Student: The target is large ribosomal subunit protein uL18 from Deinococcus radiodurans.

Target sequence: ATATTIRRKLRTRRKVRTTTAASGRLRLSVYRSSKHIYAQIIDDSRGQTLAAASSAALKSGNKTDTAAAVGKALAAAAAEKGIKQVVFDRGSYKYHGRVKALADAAREGGLDF

Starting antibody Fv, with VH and VL each numbered sequentially: VH: QVQLQESGPGLVKPSETLSLTCTVSGFSVSDYNWHWVRQAPGKGLEWLGVILKSGRTYYNTPFTSRLTISVDTSKNQFSLKLSSVTAADTAVYYCAREFEKPLDHWGQGTLVTVSS VL: EIVLTQSPDFQSVTPKEKVTITCRASQSVFFFLHWYQQKPDQSPKLLIKHASELESGIPSRFSGSGSGTDFTLTINSLEAEDAATYYCQQSLDSPSTFGQGTKLEIK

Computed backbone of the complex, before any changes:
């Protein structure tokens, strides 16, 4: 990774850790493979996942549309459990493309972050 | 080629602390979550714990009072300490990398025997 | 803690046959279920991730299916080299857990 990427990763990691600890909020974590994008809502105090969604369970067109569908599915699963407020954890990914599409759709679906 | 290598004493006396190190090459230890898994002779796989990129750790319930997992970024290593060992802790110990949730790279494993 | 129960514990099989191994979780793990192969005196090797995604470099005769609580690993045309013990693993919750293993032996 480039020096810029490394610095961005370190800043993101610190911010997420601090915000999650201070608020006690649940964490929306995103990760992706070459084929699929995955998201989960985690209670870090217990190491437990409360809601999850993946592109592997969805039929869709391009990767951005698929990422949005995952965000929408995650928000629906969260709503069923009464979860509204989360801290978004994009990890080392830029807030762009598939990650942004998922986040935007999750917000449209009712998640607050 | 070989990405994860466990090292440490193969023989530990009862009541002492088992200490193992996993040396990581080809990857930065700060970029991933790292697991320890063990396997007693003739038995299945037993998950011990994980250290996340954030530094947070989770330990399997029976080990919460005896297990410590830590990272040394300067040496690109992570380690396991298991205190107050008994013969029941005799096993092959594996270190493993978590990538996208599953454990995609494993060390070769090291046998630790607990015997007086 | 989430318990994973595999079936069968042991199976003796003939080459070229289709083999299925099941893994049942005590509660939903969604798609956070992975399959590993362990040959004698070797480390486990990842085969299937997220219930159905084949790991790079793994032969296409291996496949996985299922979600929630019921999962299946399938070997469509068994090869002699597939003699090994197979484990499922859930990565949904801490503590992560493994199934007890299924040993396949070739006749």
């Amino acid at each position: 990774a480039t020096a810029t990427t490394i610095r961005r990763k370190l800043r993101t990691r610190r911010k997420v850790r601090t915000t999650t600890a201070a608020s006690g909020r649940l964490r929306l974590s995103v990760y992706r493979s070459s084929k699929h994008i995955y998201a989960q809502i985690i209670d870090d105090s217990r190491g437990q996942t409360l809601a999850a969604a993946s592109s592997a369970a969805l039929k869709s067109g391009n990767k951005t549309d698929t990422a949005a569908a995952v965000g929408k599915a995650l928000a629906a699963a969260a709503a069923e459990k009464g979860i509204k407020q989360v801290v978004f954890d994009r990890g080392s990914y830029k807030y762009h493309g598939r990650v942004k599409a998922l986040a935007d759709a999750a917000r449209e679906g009712g998640l607050d972050f | 080629q070989v990405q994860l290598q466990e090292s440490g004493p193969g023989l530990v006396k009862p009541s002492e602390t088992l200490s193992l190190t996993c040396t990581v090459s080809g990857f930065s230890v700060s970029d991933y979550n790292w697991h320890w898994v063990r396997q007693a002779p003739g038995k299945g796989l037993e998950w011990l714990g994980v250290i996340l990129k954030s530094g947070r750790t989770y330990y399997n319930t029976p080990f919460t009072s005896r297990l410590t997992i830590s990272v040394d970024t300067s040496k690109n290593q992570f380690s396991l300490k298991l205190s107050s060992v008994t013969a029941a802790d005799t096993a092959v110990y594996y270190c493993a990398r978590e990538f996208e949730k599953p454990l995609d790279h494993w060390g070769q494993g090291t046998l630790v025997t607990v015997s007086s | 803690e989430i318990v994973l129960t595999q079936s069968p514990d042991f199976q003796s099989v003939t080459p070229k046959e289709k083999v299925t191994i099941t893994c049942r979780a005590s509660q939903s793990v969604f798609f956070f279920l992975h399959w590993y192969q362990q040959k004698p005196d070797q480390s486990p090797k990842l085969l299937i991730k997220h219930a159905s995604e084949l790991e790079s470099g793994i032969p296409s005769r291996f496949s996985g299916s299922g979600s929630g609580t019921d999962f299946t690993l399938t070997i469509n045309s068994l090869e002699a080299e597939d003699a090994a013990t197979y484990y499922c693993q859930q990565s949904l919750d801490s503590p992560s857990t493994f199934g007890q293993g299924t040993k396949l032996e070739i006749k």

Tutor: All structures and binding outcomes here are computed predictions, not measurements.

Student: The first design is VL Asp93→Gln + VL Ser94→Gln. The aspartate touches target Gln48 and hydrogen-bonds to the Thr49 backbone, while the serine pairs backbones with target Gly47. What happens?

Tutor: Predicted binding is reduced, so the starting design remains the current lead. VL Gln93 hydrogen-bonds to target Gln48 and the Gly47 pairing survives, but VL positions 92 and 93 both lose bonds to target Thr49, which may explain the cost.

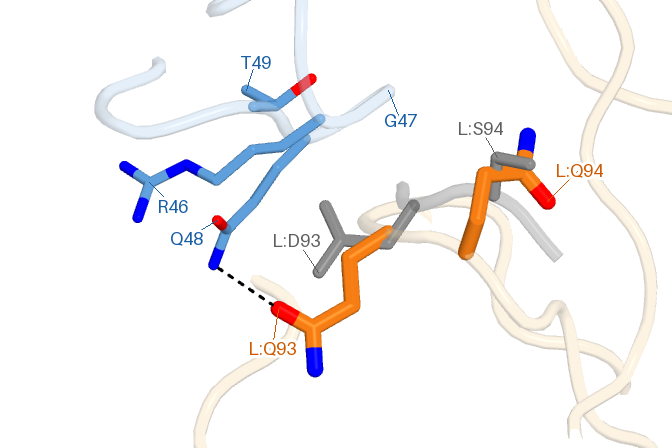
VL Asp93→Gln + VL Ser94→Gln, with old side chains gray, new ones orange, and target Arg46, Gly47, Gln48 and Thr49 blue. Each close-up shows one of several predicted models, with close polar atoms joined by dashes; some don't hold up in repeat predictions, and the text doesn't count them.

Student: What about VL Asp93→Ser alone, beside target Gln48 and Thr49?

Tutor: Predicted binding is essentially unchanged, and the replacement is not kept. Serine still rests against target Gln48 but gives up the Thr49 backbone bond. Neither that bond nor the negative charge seems essential.

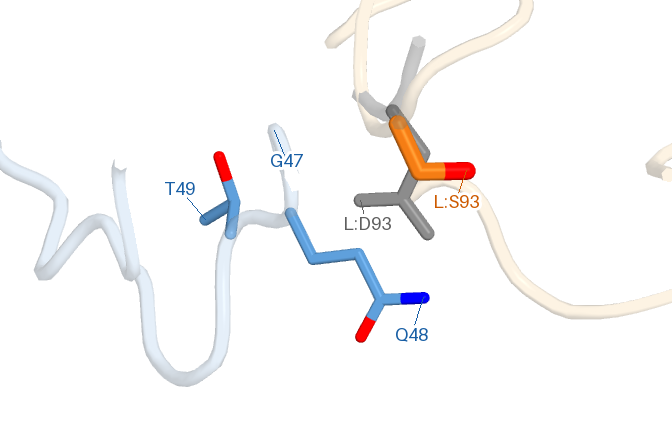
VL Asp93→Ser beside target Gly47, Gln48 and Thr49.

Student: VH Lys101 lies against target Tyr31 and hydrogen-bonds to Gln40. How does VH Lys101→Leu fare?

Tutor: It leaves predicted binding about the same, so lysine stays. Leucine keeps the contact with target Tyr31 but cannot bond to Gln40, suggesting that this bond is dispensable.

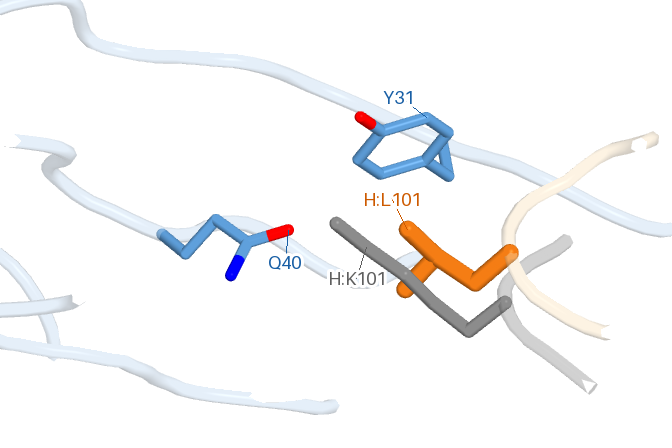
VH Lys101→Leu with target Tyr31 and Gln40.

Student: And VH Lys101→Leu + VL Glu53→Tyr? That glutamate hydrogen-bonds to target Ser33 and Tyr38.

Tutor: Predicted binding is greatly reduced, and no reliable bound arrangement emerges. Since the leucine alone is tolerated, suspicion falls on the tyrosine or the combination. A bulky ring may be unable to replace a carboxylate that accepts bonds from both target residues.

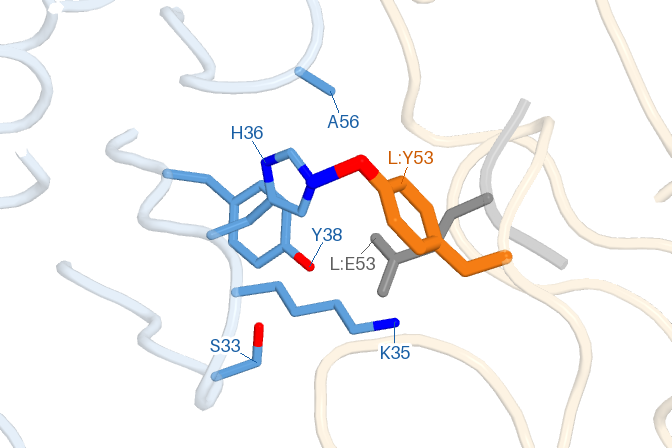
VL Glu53→Tyr near target Ser33, Lys35, His36 and Tyr38.

Student: VL Phe31 covers target Tyr38, Ala52, Ala53 and Ser54. What does VL Phe31→His do?

Tutor: It improves predicted binding and becomes the current lead. Histidine hydrogen-bonds to target Ser54 and reaches Ala56 and Ala57, while VL Phe32 picks up target Tyr38. A ring with polar nitrogens may suit this spot, where a serine sits among alanines.

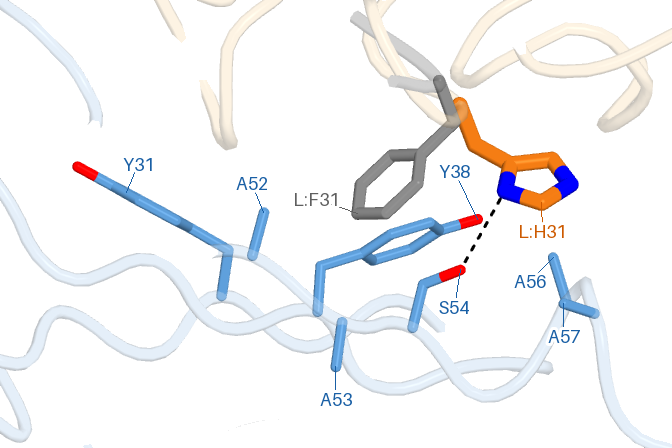
VL Phe31→His with target Tyr38, Ala52, Ser54, Ala56 and Ala57.

Student: VL Phe32 now sits against target Tyr38 and Gln40. What follows from VL Phe32→Gln?

Tutor: Predicted binding is reduced. The new amide hydrogen-bonds to target Gln40, but the ring's packing is gone. The bond apparently does not repay that loss.

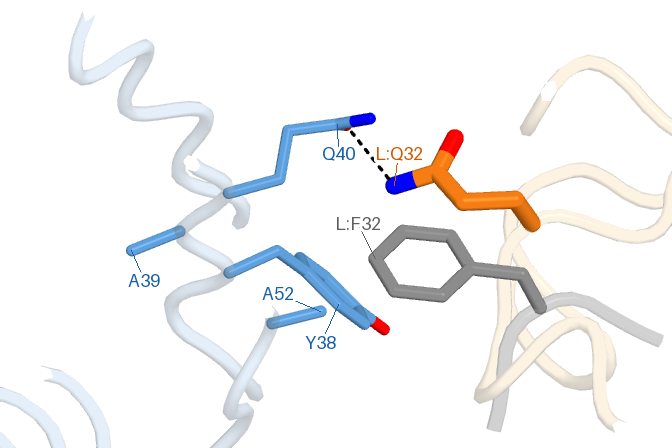
VL Phe32→Gln with target Tyr38, Ala39, Gln40 and Ala52.

Student: And VL Phe32→Thr, at the same site?

Tutor: Here the reduction in predicted binding is large. Threonine only grazes target Gln40 and misses Tyr38, probably because it is too short to span the space the ring fills.

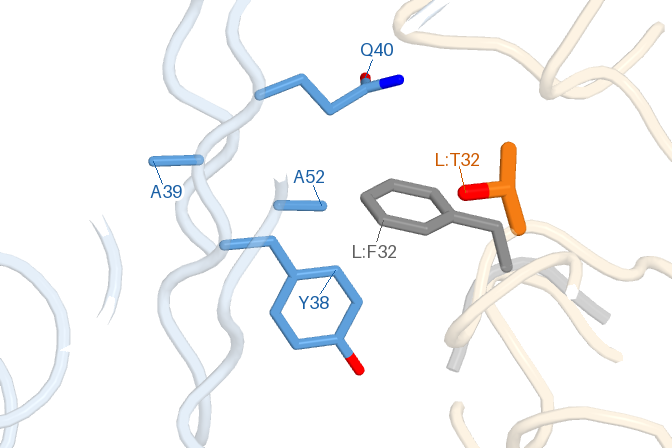
VL Phe32→Thr near target Tyr38, Gln40 and Ala52.

Student: How does a hydrophobic replacement for that ring, VL Phe32→Leu, compare with the current lead?

Tutor: Predicted binding is sharply reduced. Leucine meets target Gln40 but not Tyr38, and neighboring VL His31 loses its bond to target Ser54. Hydrophobicity alone seems insufficient, and the broad, flat shape of phenylalanine probably matters.

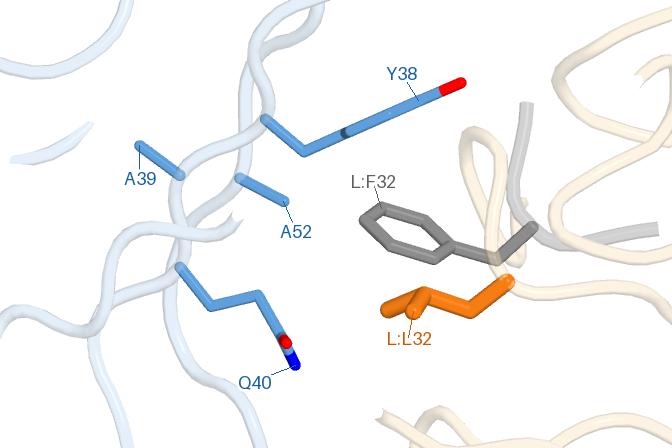
VL Phe32→Leu beside target Tyr38, Gln40 and Ala52.

Student: VH Ser30 hydrogen-bonds to target Arg13 through its own backbone. What comes of VH Ser30→Trp?

Tutor: Predicted binding is about unchanged, and serine stays. Tryptophan keeps the bond and spreads over target Ile6, Lys9, Leu10 and Arg13. Meanwhile VL Phe32 loses target Tyr38, so gains on the helix may be offset elsewhere.

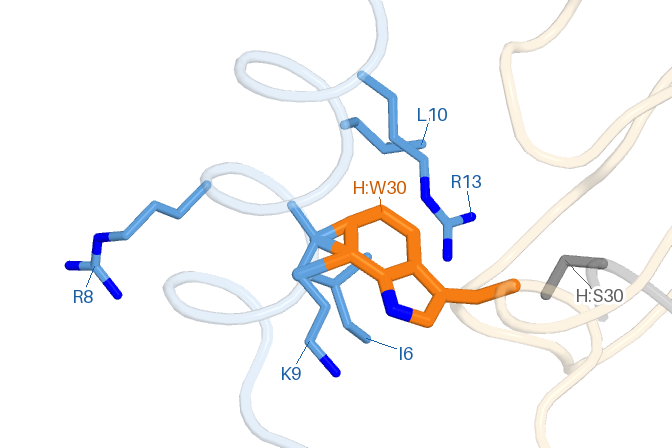
VH Ser30→Trp with target Ile6, Lys9, Leu10 and Arg13.

Student: What about VH Lys101→Tyr, where lysine meets target Tyr31 and Gln40?

Tutor: That greatly reduces predicted binding. The antibody cannot be placed with confidence, so there are no new contacts to interpret. The rigid ring might be hard to accommodate, but that is a guess.

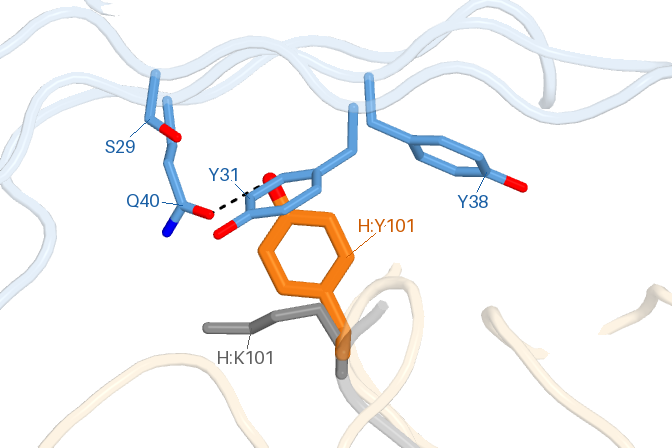
VH Lys101→Tyr near target Ser29, Tyr31, Tyr38 and Gln40.

Student: VL Ser94 touches target Gly47, and its backbone bonds to both Gly47 and Gln48. How does VL Ser94→Asn do?

Tutor: Predicted binding holds steady, and the replacement is not adopted. Only the backbone pairing with target Gly47 remains at this position. That bond needs no particular side chain, which may explain the tolerance.

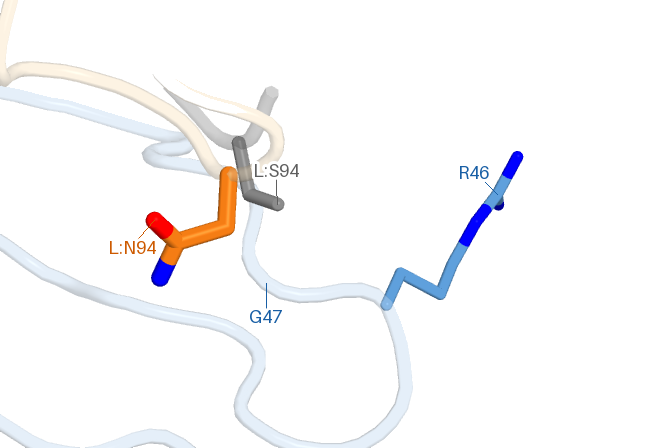
VL Ser94→Asn beside target Arg46 and Gly47.

Student: And VH Lys101→Met, again facing target Tyr31 and Gln40?

Tutor: Predicted binding is greatly reduced. Methionine keeps target Tyr31 but lacks the Gln40 bond, and VL Phe32 also loses target Gln40. The tolerated leucine makes the same direct contact in the earlier background, so this position's own contacts do not explain the difference.

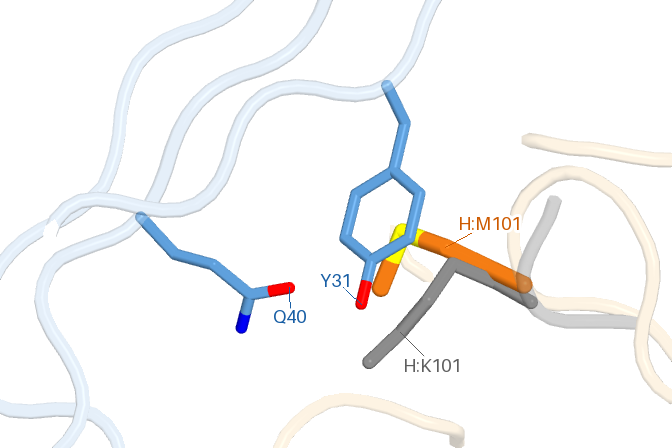
VH Lys101→Met with target Tyr31 and Gln40.

Student: VL Phe30 rests on target Ala52. What is the effect of VL Phe30→Leu?

Tutor: It reduces predicted binding. Leucine hardly reaches target Ala52, VL His31 loses its bond to target Ser54, and VL Phe32 leaves target Tyr38. The larger ring may help seat this whole loop.

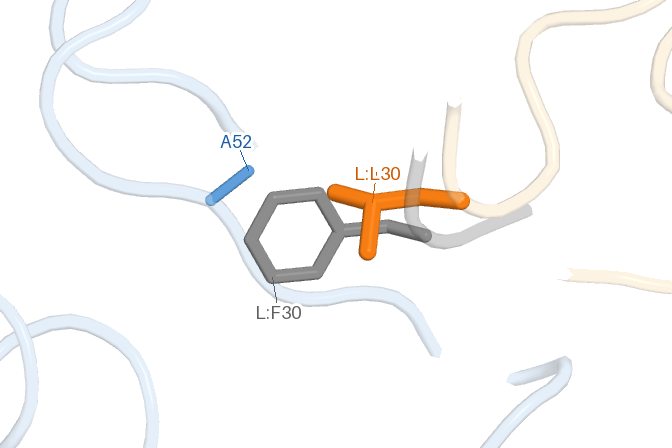
VL Phe30→Leu beside target Ala52.

Student: VL Leu92 touches target Thr49 and bonds to it through the backbone. What happens with VL Leu92→Lys?

Tutor: Predicted binding is improved, making this the current lead. Lysine keeps those contacts, pairs backbones with target Thr49 and offers its side-chain amine to that residue's backbone. VL Phe30 extends over target Thr49, Leu50 and Ala51, although VL His31 loses its bond to target Ser54 and its contacts with Ala56 and Ala57. A closer fit along the strand is the likely benefit.

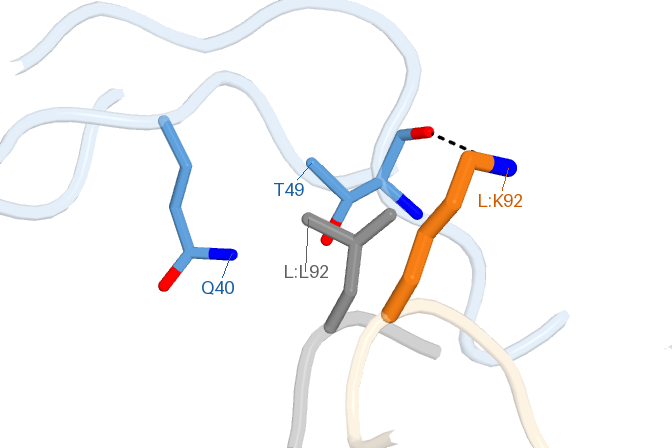
VL Leu92→Lys with target Gln40 and Thr49.

Student: Next is VH Lys53→Tyr + VL His31→Phe. The lysine has no steady target contact, and the histidine now lies against target Tyr38 and Ser54.

Tutor: The pair improves predicted binding, and both replacements enter the current lead. VH Tyr53 lies against target Arg13, while the restored VL Phe31 covers target Tyr38, Ala52, Ala53 and Ser54. Aromatic rings pair well with arginine, and histidine may have lost its advantage along with its hydrogen bond. Neither replacement can be credited separately.

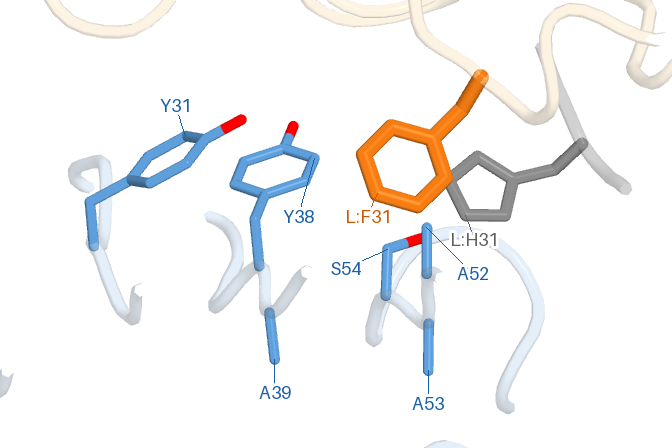
VL His31→Phe with target Tyr38, Ala52, Ala53 and Ser54.

Student: VL His50 touches target Tyr31 and Tyr38, hydrogen-bonding to the former. What about VL His50→Tyr?

Tutor: Predicted binding is slightly improved, enough to make it the current lead. Tyrosine contacts both target rings without that bond, and VL Glu53 gains contact with target Lys35. A larger aromatic surface may fit the tyrosine pair a little better.

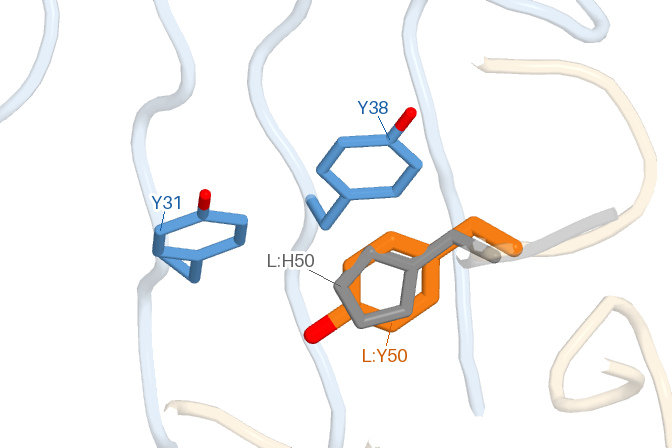
VL His50→Tyr beside target Tyr31 and Tyr38.

Student: VL Phe32 now contacts target Gln40, Thr49 and Ala52. How does VL Phe32→His fare?

Tutor: It brings a large reduction in predicted binding. Histidine hydrogen-bonds to target Gln40 and still touches Thr49, but loses Ala52. As with glutamine, a polar bond seems a poor substitute for the full nonpolar ring.

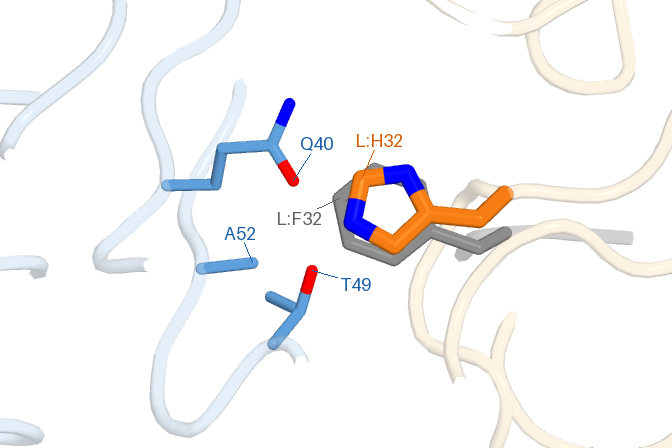
VL Phe32→His with target Gln40, Thr49 and Ala52.

Student: Consider VH Tyr53→Gln + VL Phe30→His. The tyrosine meets target Arg13, and the phenylalanine spans target Thr49 through Ala52.

Tutor: Predicted binding is reduced. Glutamine merely brushes target Arg13, Arg14, Arg17 and Thr18, and histidine retains only target Ala52. VH Asp31 also loses its salt bridge to target Arg13. Packing thins at both sites, so either replacement could be responsible.

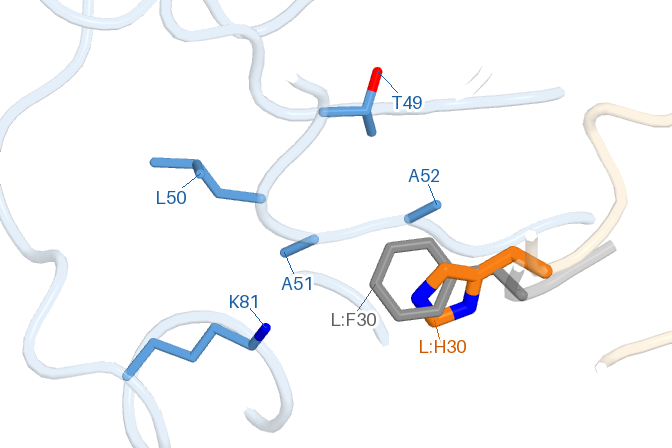
VL Phe30→His near target Thr49, Leu50, Ala51 and Ala52.

Student: And VL Phe30→Val + VL Phe32→Val? Together those rings cover target Gln40 and Thr49 through Ala52.

Tutor: Predicted binding is reduced, and the current lead stands. VL Val30 touches only target Ala52, and VL Val32 scarcely reaches target Gln40 and Thr49. The antibody shifts, with VH Asp31 and VH Tyr53 losing target Arg13. The short side chains probably cannot support the previous orientation.

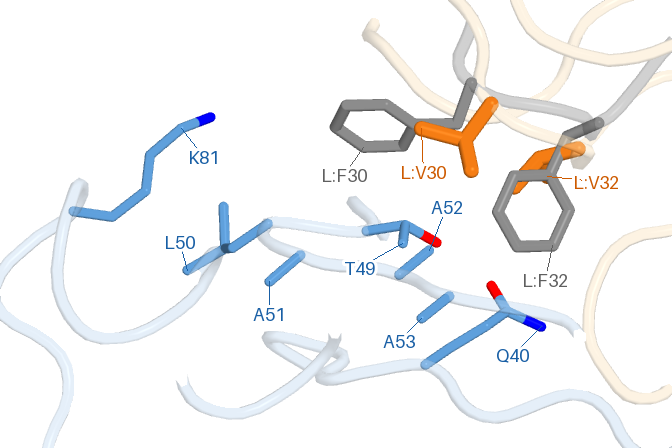
VL Phe30→Val + VL Phe32→Val with target Gln40 and Thr49 through Ala53.

Student: Which design comes out best overall?

Tutor: The one carrying VH Lys53→Tyr + VL His50→Tyr + VL Leu92→Lys, with VL position 31 back at its original phenylalanine. Its predicted binding is greatly improved over the start, and its interface is modelled with confidence.

Final sequence: VH: QVQLQESGPGLVKPSETLSLTCTVSGFSVSDYNWHWVRQAPGKGLEWLGVILYSGRTYYNTPFTSRLTISVDTSKNQFSLKLSSVTAADTAVYYCAREFEKPLDHWGQGTLVTVSS VL: EIVLTQSPDFQSVTPKEKVTITCRASQSVFFFLHWYQQKPDQSPKLLIKYASELESGIPSRFSGSGSGTDFTLTINSLEAEDAATYYCQQSKDSPSTFGQGTKLEIK

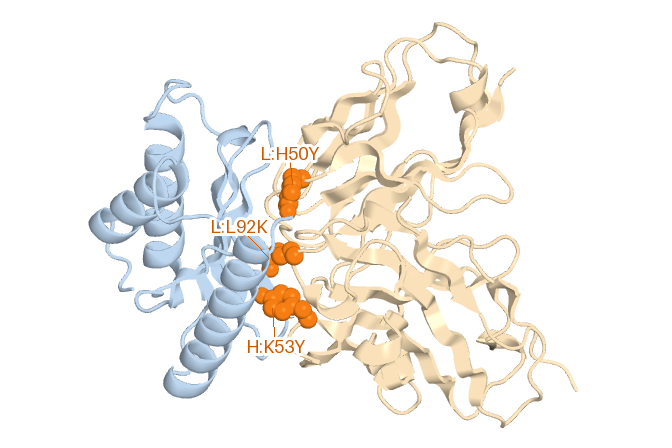
The whole final complex, with the target pale blue, the binder pale orange and side chains that differ from the start as orange spheres.

Student: So what does this target want from a binder?

Tutor: The predictions favor broad aromatic side chains over its strands. VL Phe30, Phe31 and Phe32 cover target Tyr38, Gln40 and Thr49 through Ser54, while VL Tyr50 meets target Tyr31 and Tyr38. VL position 31 can also take histidine, which is favored in a design where it bonds to target Ser54.

Around that patch, they favor polar anchors: VL Lys92 at the backbone of target Thr49, VL position 94 pairing backbones with target Gly47, and probably VL Glu53 at target Ser33 and Tyr38. VH Tyr53 and VH Asp31 offer a ring and a negative charge to target Arg13, and VH Arg56 and VH Tyr58 bond to the backbone of target Asp44, though their separate contributions are untested.

They disfavor smaller or more polar residues at VL positions 30 and especially 32, even when a hydrogen bond is gained. They also argue against tyrosine or methionine at VH position 101, and against paired glutamines at VL positions 93 and 94. Above all, the predictions favor keeping the aromatic patch seated and adding hydrogen bonds along its edge.